Researcher: The surface to be covered is one helix of the target, together with a neighbouring loop and a stretch near the C-terminus. The target is a limonene-1,2-epoxide hydrolase domain-containing protein from Pseudomonadota, and the binder is an 86-residue minibinder.

Target sequence: MTKQEEIVLNFIGAYGKSWPADLAAALEPLAEDAYYQIVVPTIPPVVGRDRILAEHELMKQKVLDQRHDMKSWGSHGNTVFTERVDWSLRNGKWSPVPLVAVFDLNDDGQIVAWREYLDLVHISKSHGLTVDQMIESLDLDLNSASA

Starting design: SKKSEKVVKLILKIFRENASTLVRVLEKAGDEGAEIFKKMRRAARTGKADEEDMKKVFKALLKLLEDYDEEEAEKLKELIRDYLSQ

Predicted complex (target, then binder):
């Protein structure tokens, strides 16, 4: 296991076993200007550790519990790849989300990019939403002027 | 601008510290609550907000909160009132 892999696996363990009591502390491995992209490419990234924290505090209100089942991982230099099944408890039901998350680290070992590749159709159906409804739930900026 | 940054910092503080109360109140408020939530979240994610538009949003939120008297709701009301008094 490389140092980079260990940093990312420890981050996922602290952040993603269940909601940590101190989410801000669990996100400290993120660089101050890190970005997080929940669905590449469709959902624009959230930039900044404070904004990423705010997004996760909001997510915590809908996802009442979570668990991340690690399947495999690997790395190339400062880029770490993790294949997982992430489980979330929404509306009283546990739903799986298979995904690959890709992490870029800087030379100081901080996470500067955190992006996820998953099947948007699958998660939309799991939530009982259309794809457009799911995108609106995940993306802030496309509520053009309300009619 | 410094005023836009100030209102965004307040929104991020609300999301960090009062998310549970905020979401509960806004969900009960139906379409009005959904609209308030979208505007606050957009400002937080983009880092950009028109201060006068956001003052209107905060006034609407404060009005919804008037029906709530538990400790966390009082803390949220006080935070918003302090901002609006500046």
């Amino acid at each position: 296991m490389t140092k980079q892999e260990e940093i990312v696996l420890n981050f996922i363990g602290a952040y993603g076993k269940s909601w940590p009591a101190d989410l801000a502390a669990a996100l400290e491995p993120l660089a101050e200007d890190a970005y997080y992209q929940i669905v590449v490419p469709t959902i624009p990234p959230v930039v900044g550790r404070d904004r990423i924290l705010a997004e996760h505090e909001l997510m915590k209100q809908k996802v009442l519990d979570q668990r991340h089942d690690m399947k495999s991982w690997g790395s190339h230099g400062n880029t770490v790849f993790t294949e997982r099944v992430d489980w979330s408890l929404r509306n009283g039901k546990w739903s799986p989300v298979p995904l690959v998350a890709v992490f870029d680290l800087n030379d100081d070992g901080q996470i500067v990019a955190w992006r996820e590749y998953l099947d948007l159709v699958h998660i939309s159906k799991s939530h009982g939403l259309t794809v457009d409804q799911m995108i609106e739930s995940l993306d802030l900026d496309l509520n053009s002027a309300s009619a | 601008s410094k005023k836009s940054e100030k209102v965004v910092k307040l929104i991020l503080k609300i999301f960090r510290e009062n998310a549970s109360t905020l979401v509960r109140v806004l969900e009960k408020a139906g379409d009005e609550g959904a609209e308030i939530f979208k505007k606050m979240r957009r400002a937080a994610r983009t880092g950009k907000a028109d201060e006068e538009d956001m003052k209107k949003v905060f006034k609407a939120l404060l009005k919804l909160l008037e029906d709530y008297d538990e400790e966390e709701a009082e803390k949220l009301k006080e935070l918003i009132r302090d901002y609006l008094s500046q």

How do the two meet?

Modeller: All the structures and outcomes here are computed, and none is measured. The binder's first helix lays L12, F15, R16, A19 and V23 along the target helix from R51 to Q61, and its E27 forms a salt bridge with target K62. From the binder's second helix, F37 and R41 rest on target L58, while R41 and R45 both pair with target E55. Each round is compared with the working design, the best one so far.

Researcher: What does A19N do?

Modeller: It is far inferior by the score. Binder A19, in the first helix, sits against target E57 and Q61, and with asparagine there is no reliable model of the complex. Alanine lets helices approach closely, so a larger polar group may not fit.

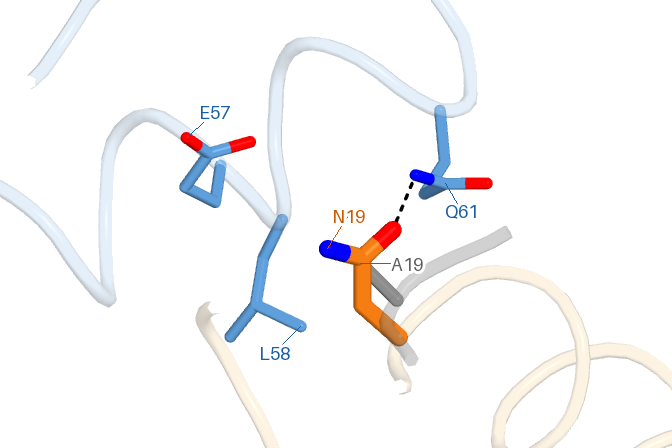
A19N beside target E57, L58 and Q61, with the old side chain in gray, the new one in orange and target residues in blue. In every panel, a dashed line is a polar contact in that particular model; the description keeps to bonds found in a majority of the models.

Researcher: And R41F, in the second helix?

Modeller: By the score, this is far inferior. The binder's arginine pairs its charged tip with target E55 and lies against L58 and L140. Phenylalanine could offer the leucines a nonpolar surface but cannot form the salt bridge, which may be why no dependable binding arrangement emerges.

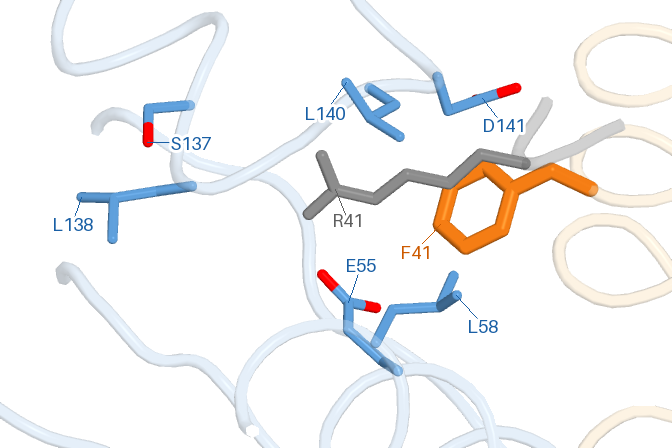
R41F with target E55, L58, S137, L138 and L140.

Researcher: What about R41I?

Modeller: That too is far inferior by the score, and the binder's placement is uncertain. Isoleucine is shorter and has no charge to offer target E55. With both an aromatic and an aliphatic replacement faring badly, hydrophobicity alone seems insufficient here.

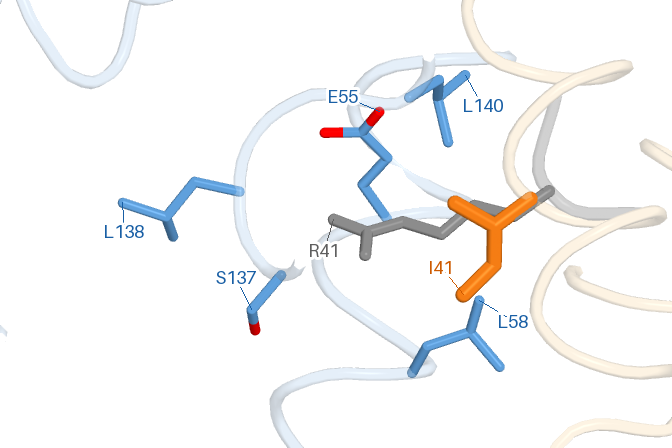
R41I with target E55, L58, S137, L138 and L140.

Researcher: How does A19F fare?

Modeller: The score puts it far below the working design. The alanine's fit against target E57 and Q61 gives way to a complex that cannot be modelled with confidence. Polar asparagine and nonpolar phenylalanine share this result, so I infer that size is the problem.

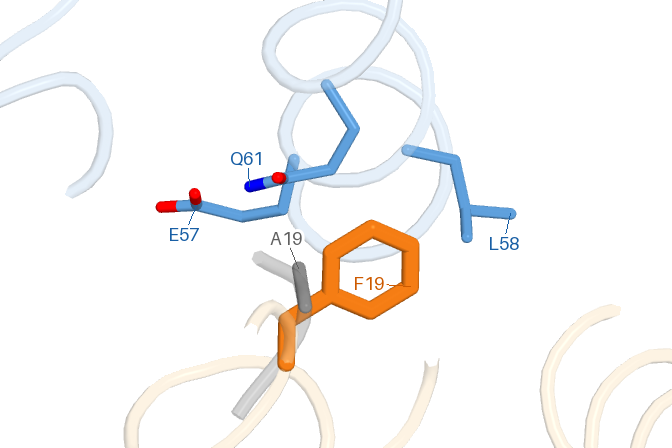
A19F with target E57, L58 and Q61.

Researcher: What comes of A44S?

Modeller: It is superior by the score and joins the working design. In the binder's second helix, A44 only grazes target R51, and serine grazes both R51 and A54. A small polar group may suit this spot beside a charged residue, though such light contacts explain little.

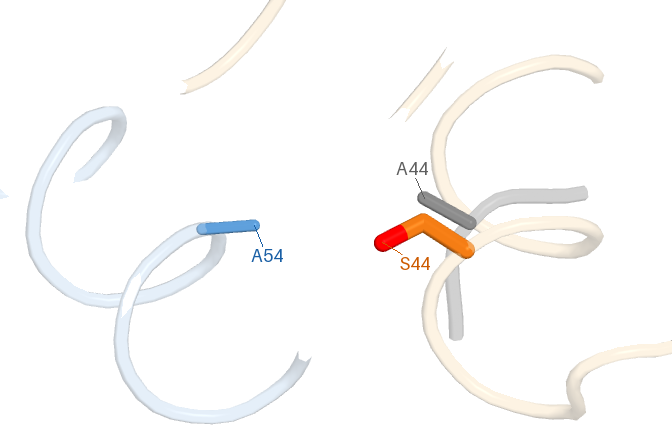
A44S beside target A54.

Researcher: And K3S, T21L and S44M together?

Modeller: The combination is far inferior by the score. Binder positions 3 and 21, in the first helix, have no lasting contact with the target before or after. Methionine 44 presses on target R51, A54 and E55 and makes a backbone hydrogen bond to R51, while binder F15 loses target A54. The larger side chain may disturb its neighbours' fit, but the three substitutions cannot be separated.

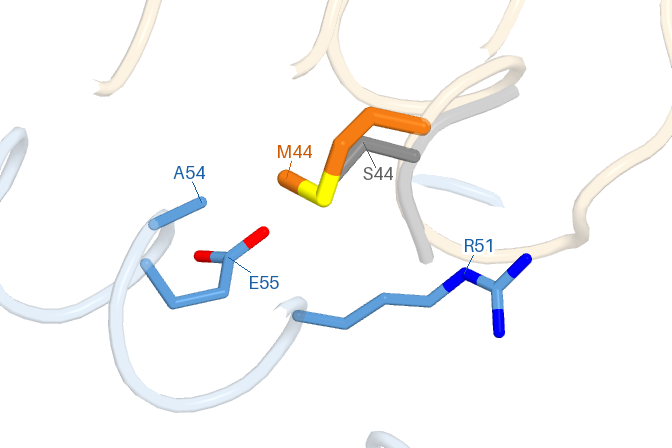
S44M with target R51, A54 and E55.

Researcher: What happens with F37I?

Modeller: The score is essentially unchanged, so F37 stays. In the working design, this binder ring touches target L58, D141 and L142. Isoleucine keeps both leucines and gives up D141, while binder S44 gains a backbone hydrogen bond to target R51. Nonpolar cover for L58 seems to be possible without a ring.

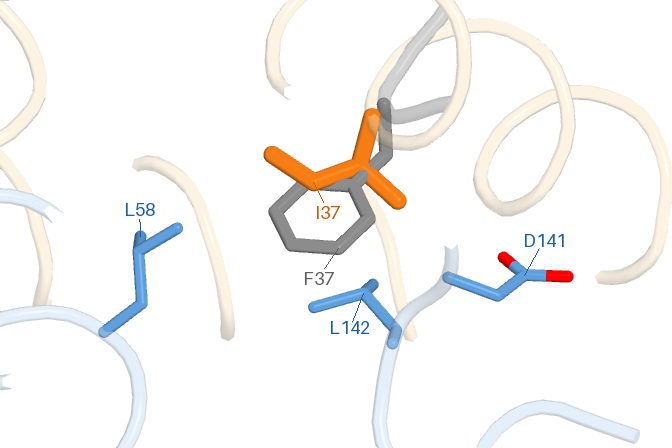
F37I with target L58, D141 and L142.

Researcher: How about R41W, R42M and R45H together?

Modeller: They are far inferior by the score. Three arginines leave the binder's second helix. R41 pairs with target E55 and hydrogen-bonds to the backbone of S137 and L138, R42 rests on L140, and R45 pairs with E55 and D139 and bonds to the backbone of P44. Without them there is no trustworthy complex. Stripping positive charge from opposite an acidic patch is a plausible cause, though no single substitution can be blamed.

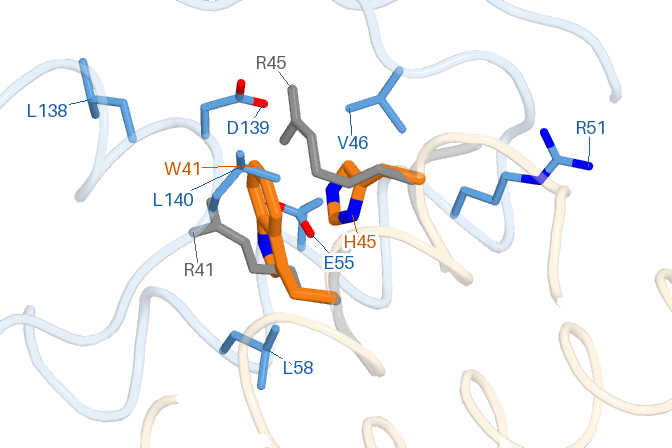
R45H and R41W, laid onto the earlier design's pose, near target E55, L58, D139 and L140.

Researcher: What does E27M do?

Modeller: It is inferior by the score. Binder E27, in the first helix, forms the salt bridge with target K62, whereas methionine touches target L142 instead. The new nonpolar contact apparently does not repay the lost charge pair.

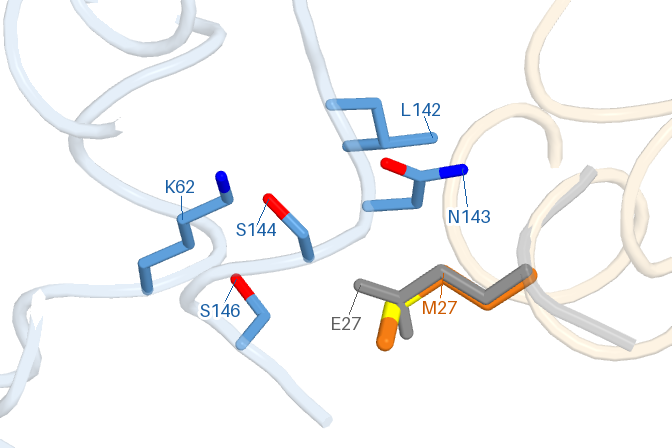
E27M with target K62, L142 and N143.

Researcher: And F37W, S44M and T46E together?

Modeller: This set comes out far inferior by the score. Before the change, binder F37 covers target L58, D141 and L142, S44 brushes R51 and A54, and T46 brushes R51. Afterwards the binder has no convincing placement. All three side chains grow, so crowding is possible. S44M has appeared in two poor combinations, but has not been tested alone.

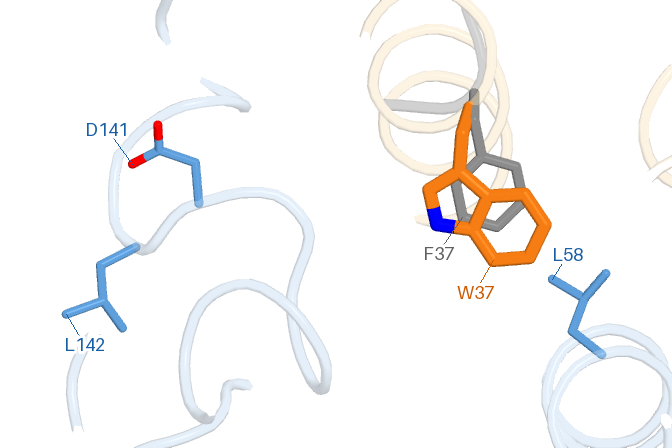
F37W with target L58, D141 and L142.

Researcher: What about K28E, A34K and E72D together?

Modeller: The trio is superior by the score, and all three enter the working design. They lie in the binder's first, second and fourth helices, and none makes a persistent target contact before or after. Binder R42 also loses its contact with target L140. The contacts do not explain the gain, and I cannot credit any one substitution.

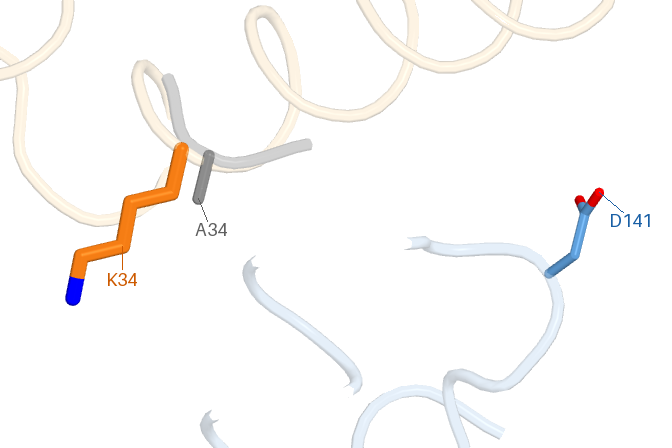
A34K with target D141.

Researcher: How do F15M, V23A and R41Q fare together?

Modeller: By the score they are far inferior. Binder F15 covers target A54 and L58, V23 meets Q61, and R41 holds E55 and the backbone of S137 and L138. The variant gives no reliable complex. Glutamine can hydrogen-bond but lacks arginine's charge and reach, which fits the earlier results at 41, although thinner packing from the other two substitutions could also matter.

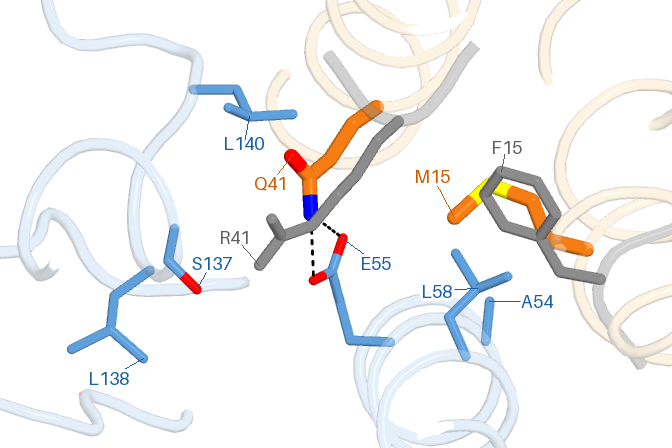
R41Q and F15M with target A54, E55, L58, S137 and L138.

Researcher: And S20T, F37Y and R41Y together?

Modeller: The result is far inferior by the score. Binder position 20 goes from skimming target Q61 to hydrogen-bonding with it. Y37 keeps target L58 and adds D141 and L142. Y41 hydrogen-bonds to E55 and the backbone of D139, replacing arginine's salt bridge and its bonds to S137 and L138. Among other shifts, binder E27 loses its pairing with target K62. The new hydrogen bonds may be a poor exchange for two salt bridges, though the effects are entangled.

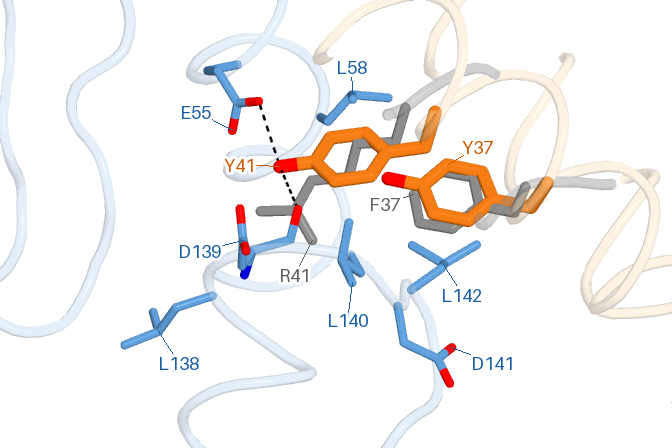
R41Y and F37Y with target E55, L58, D139, L140 and L142.

Researcher: What does R45H do on its own?

Modeller: It is far inferior by the score. Binder R45 pairs with target E55 and D139, lies on V46, and hydrogen-bonds to the backbone of P44 and L138. Histidine still touches and hydrogen-bonds to E55, and adds a backbone bond to R51, but the other links go. Being shorter and mostly neutral, it probably cannot tie these separate parts of the target together.

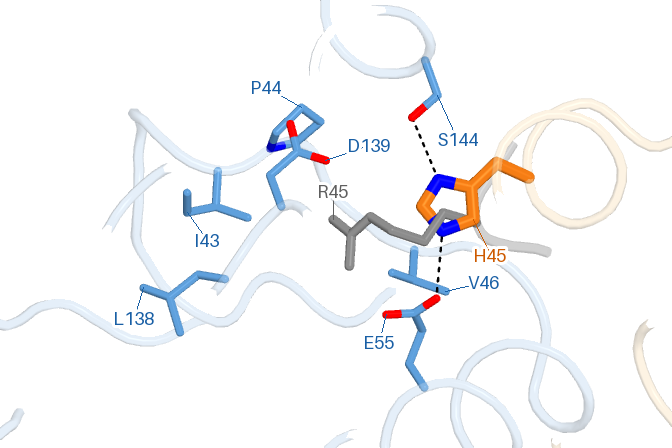
R45H with target P44, V46, E55, L138 and D139.

Researcher: And R45N?

Modeller: The score rates it far inferior as well. Asparagine only brushes target V46, R51 and E55, keeping none of arginine's salt bridges or its hydrogen bonds to the target backbone. Binder S44 gains a backbone bond to target R51, as it does with R45H, without rescuing either. Both variants suggest that position 45 needs length and positive charge.

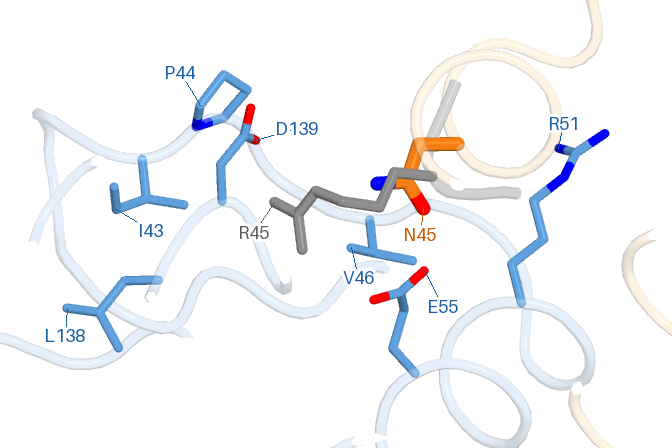
R45N with target P44, V46, R51, E55 and D139.

Researcher: What comes of R16I?

Modeller: It is far superior by the score and is carried into the working design. Binder R16, in the first helix, rests on target L53 without forming a salt bridge. Isoleucine covers both L53 and A54, and binder R45 gains packing against target D139. A compact hydrophobic side chain probably matches this nonpolar patch better than a long, charged one.

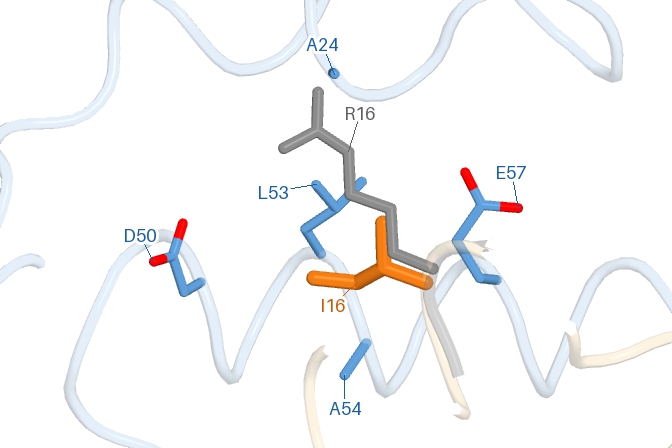
R16I with target D50, L53, A54 and E57.

Researcher: How does G47Q fare?

Modeller: That substitution is far inferior by the score. Binder G47, in the loop after the second helix, hardly reaches target R51, while glutamine lies against it. However, binder L12 loses target D50, R41 loses L58, and R45 loses V46. The added side chain may shift the binder, or the loop may need glycine's backbone freedom.

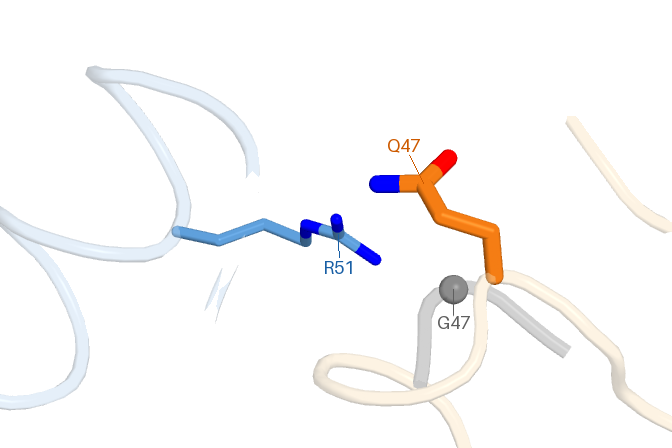
G47Q beside target R51.

Researcher: What about I16Y?

Modeller: By the score it is far inferior, so I16 remains. Isoleucine fits against target L53 and A54, but with tyrosine the binder cannot be placed confidently. The rigid ring and its hydroxyl may be a poor shape for a patch that accepts flexible arginine and prefers compact isoleucine.

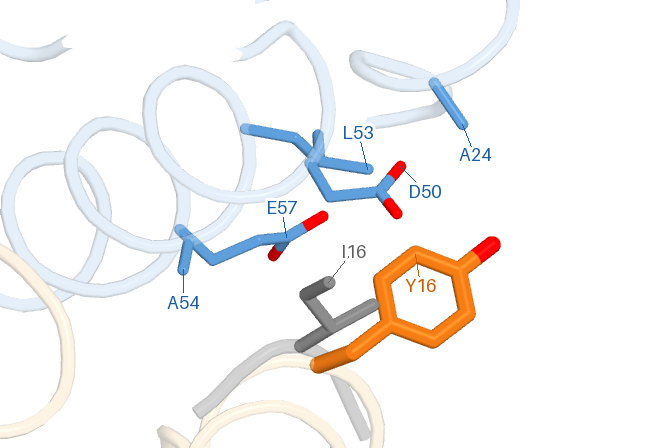
I16Y with target D50, L53, A54 and E57.

Researcher: Which design is best overall?

Modeller: The one carrying R16I, K28E, A34K, A44S and E72D. It is far superior to the start by the score, and its interface is predicted with confidence.

Final design: SKKSEKVVKLILKIFIENASTLVRVLEEAGDEGKEIFKKMRRASRTGKADEEDMKKVFKALLKLLEDYDEEDAEKLKELIRDYLSQ

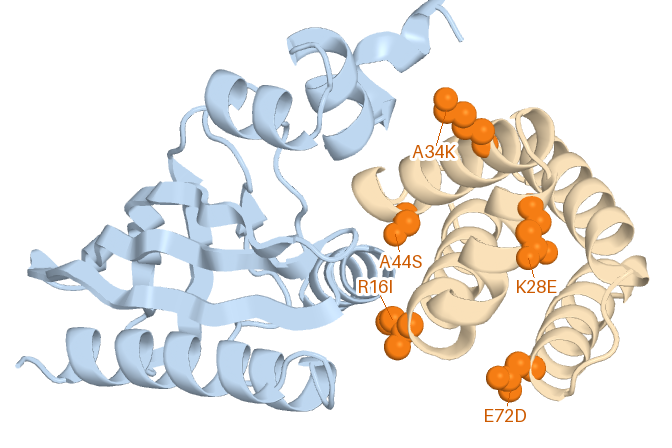
The whole final complex, with the target in pale blue, the binder in pale orange and the side chains that differ from the start as orange spheres.

Researcher: So what does this target want from a binder?

Modeller: The predictions favor arginines at binder positions 41 and 45. Both pair with target E55, R45 also pairs with D139, and both reach target backbone groups. Every variant replacing either one is far inferior. Glutamate at binder 27 is also preferred, opposite target K62.

Beside these charges, the predictions favor nonpolar cover for target L53, A54 and L58: isoleucine at binder 16, and phenylalanine or isoleucine at 37. Binder L12, F15 and V23 complete the packing, though none is tested alone. Small residues are favored at the close approaches, with alanine at 19, serine at 44 and glycine at 47.

What the predictions discourage is bulk at 19 or 47, tyrosine at 16, and trading a salt bridge for neutral contacts. Methionine at 44 is suspect, but only from combinations. Added contacts are no guarantee of stronger predicted binding, especially when established ones are lost.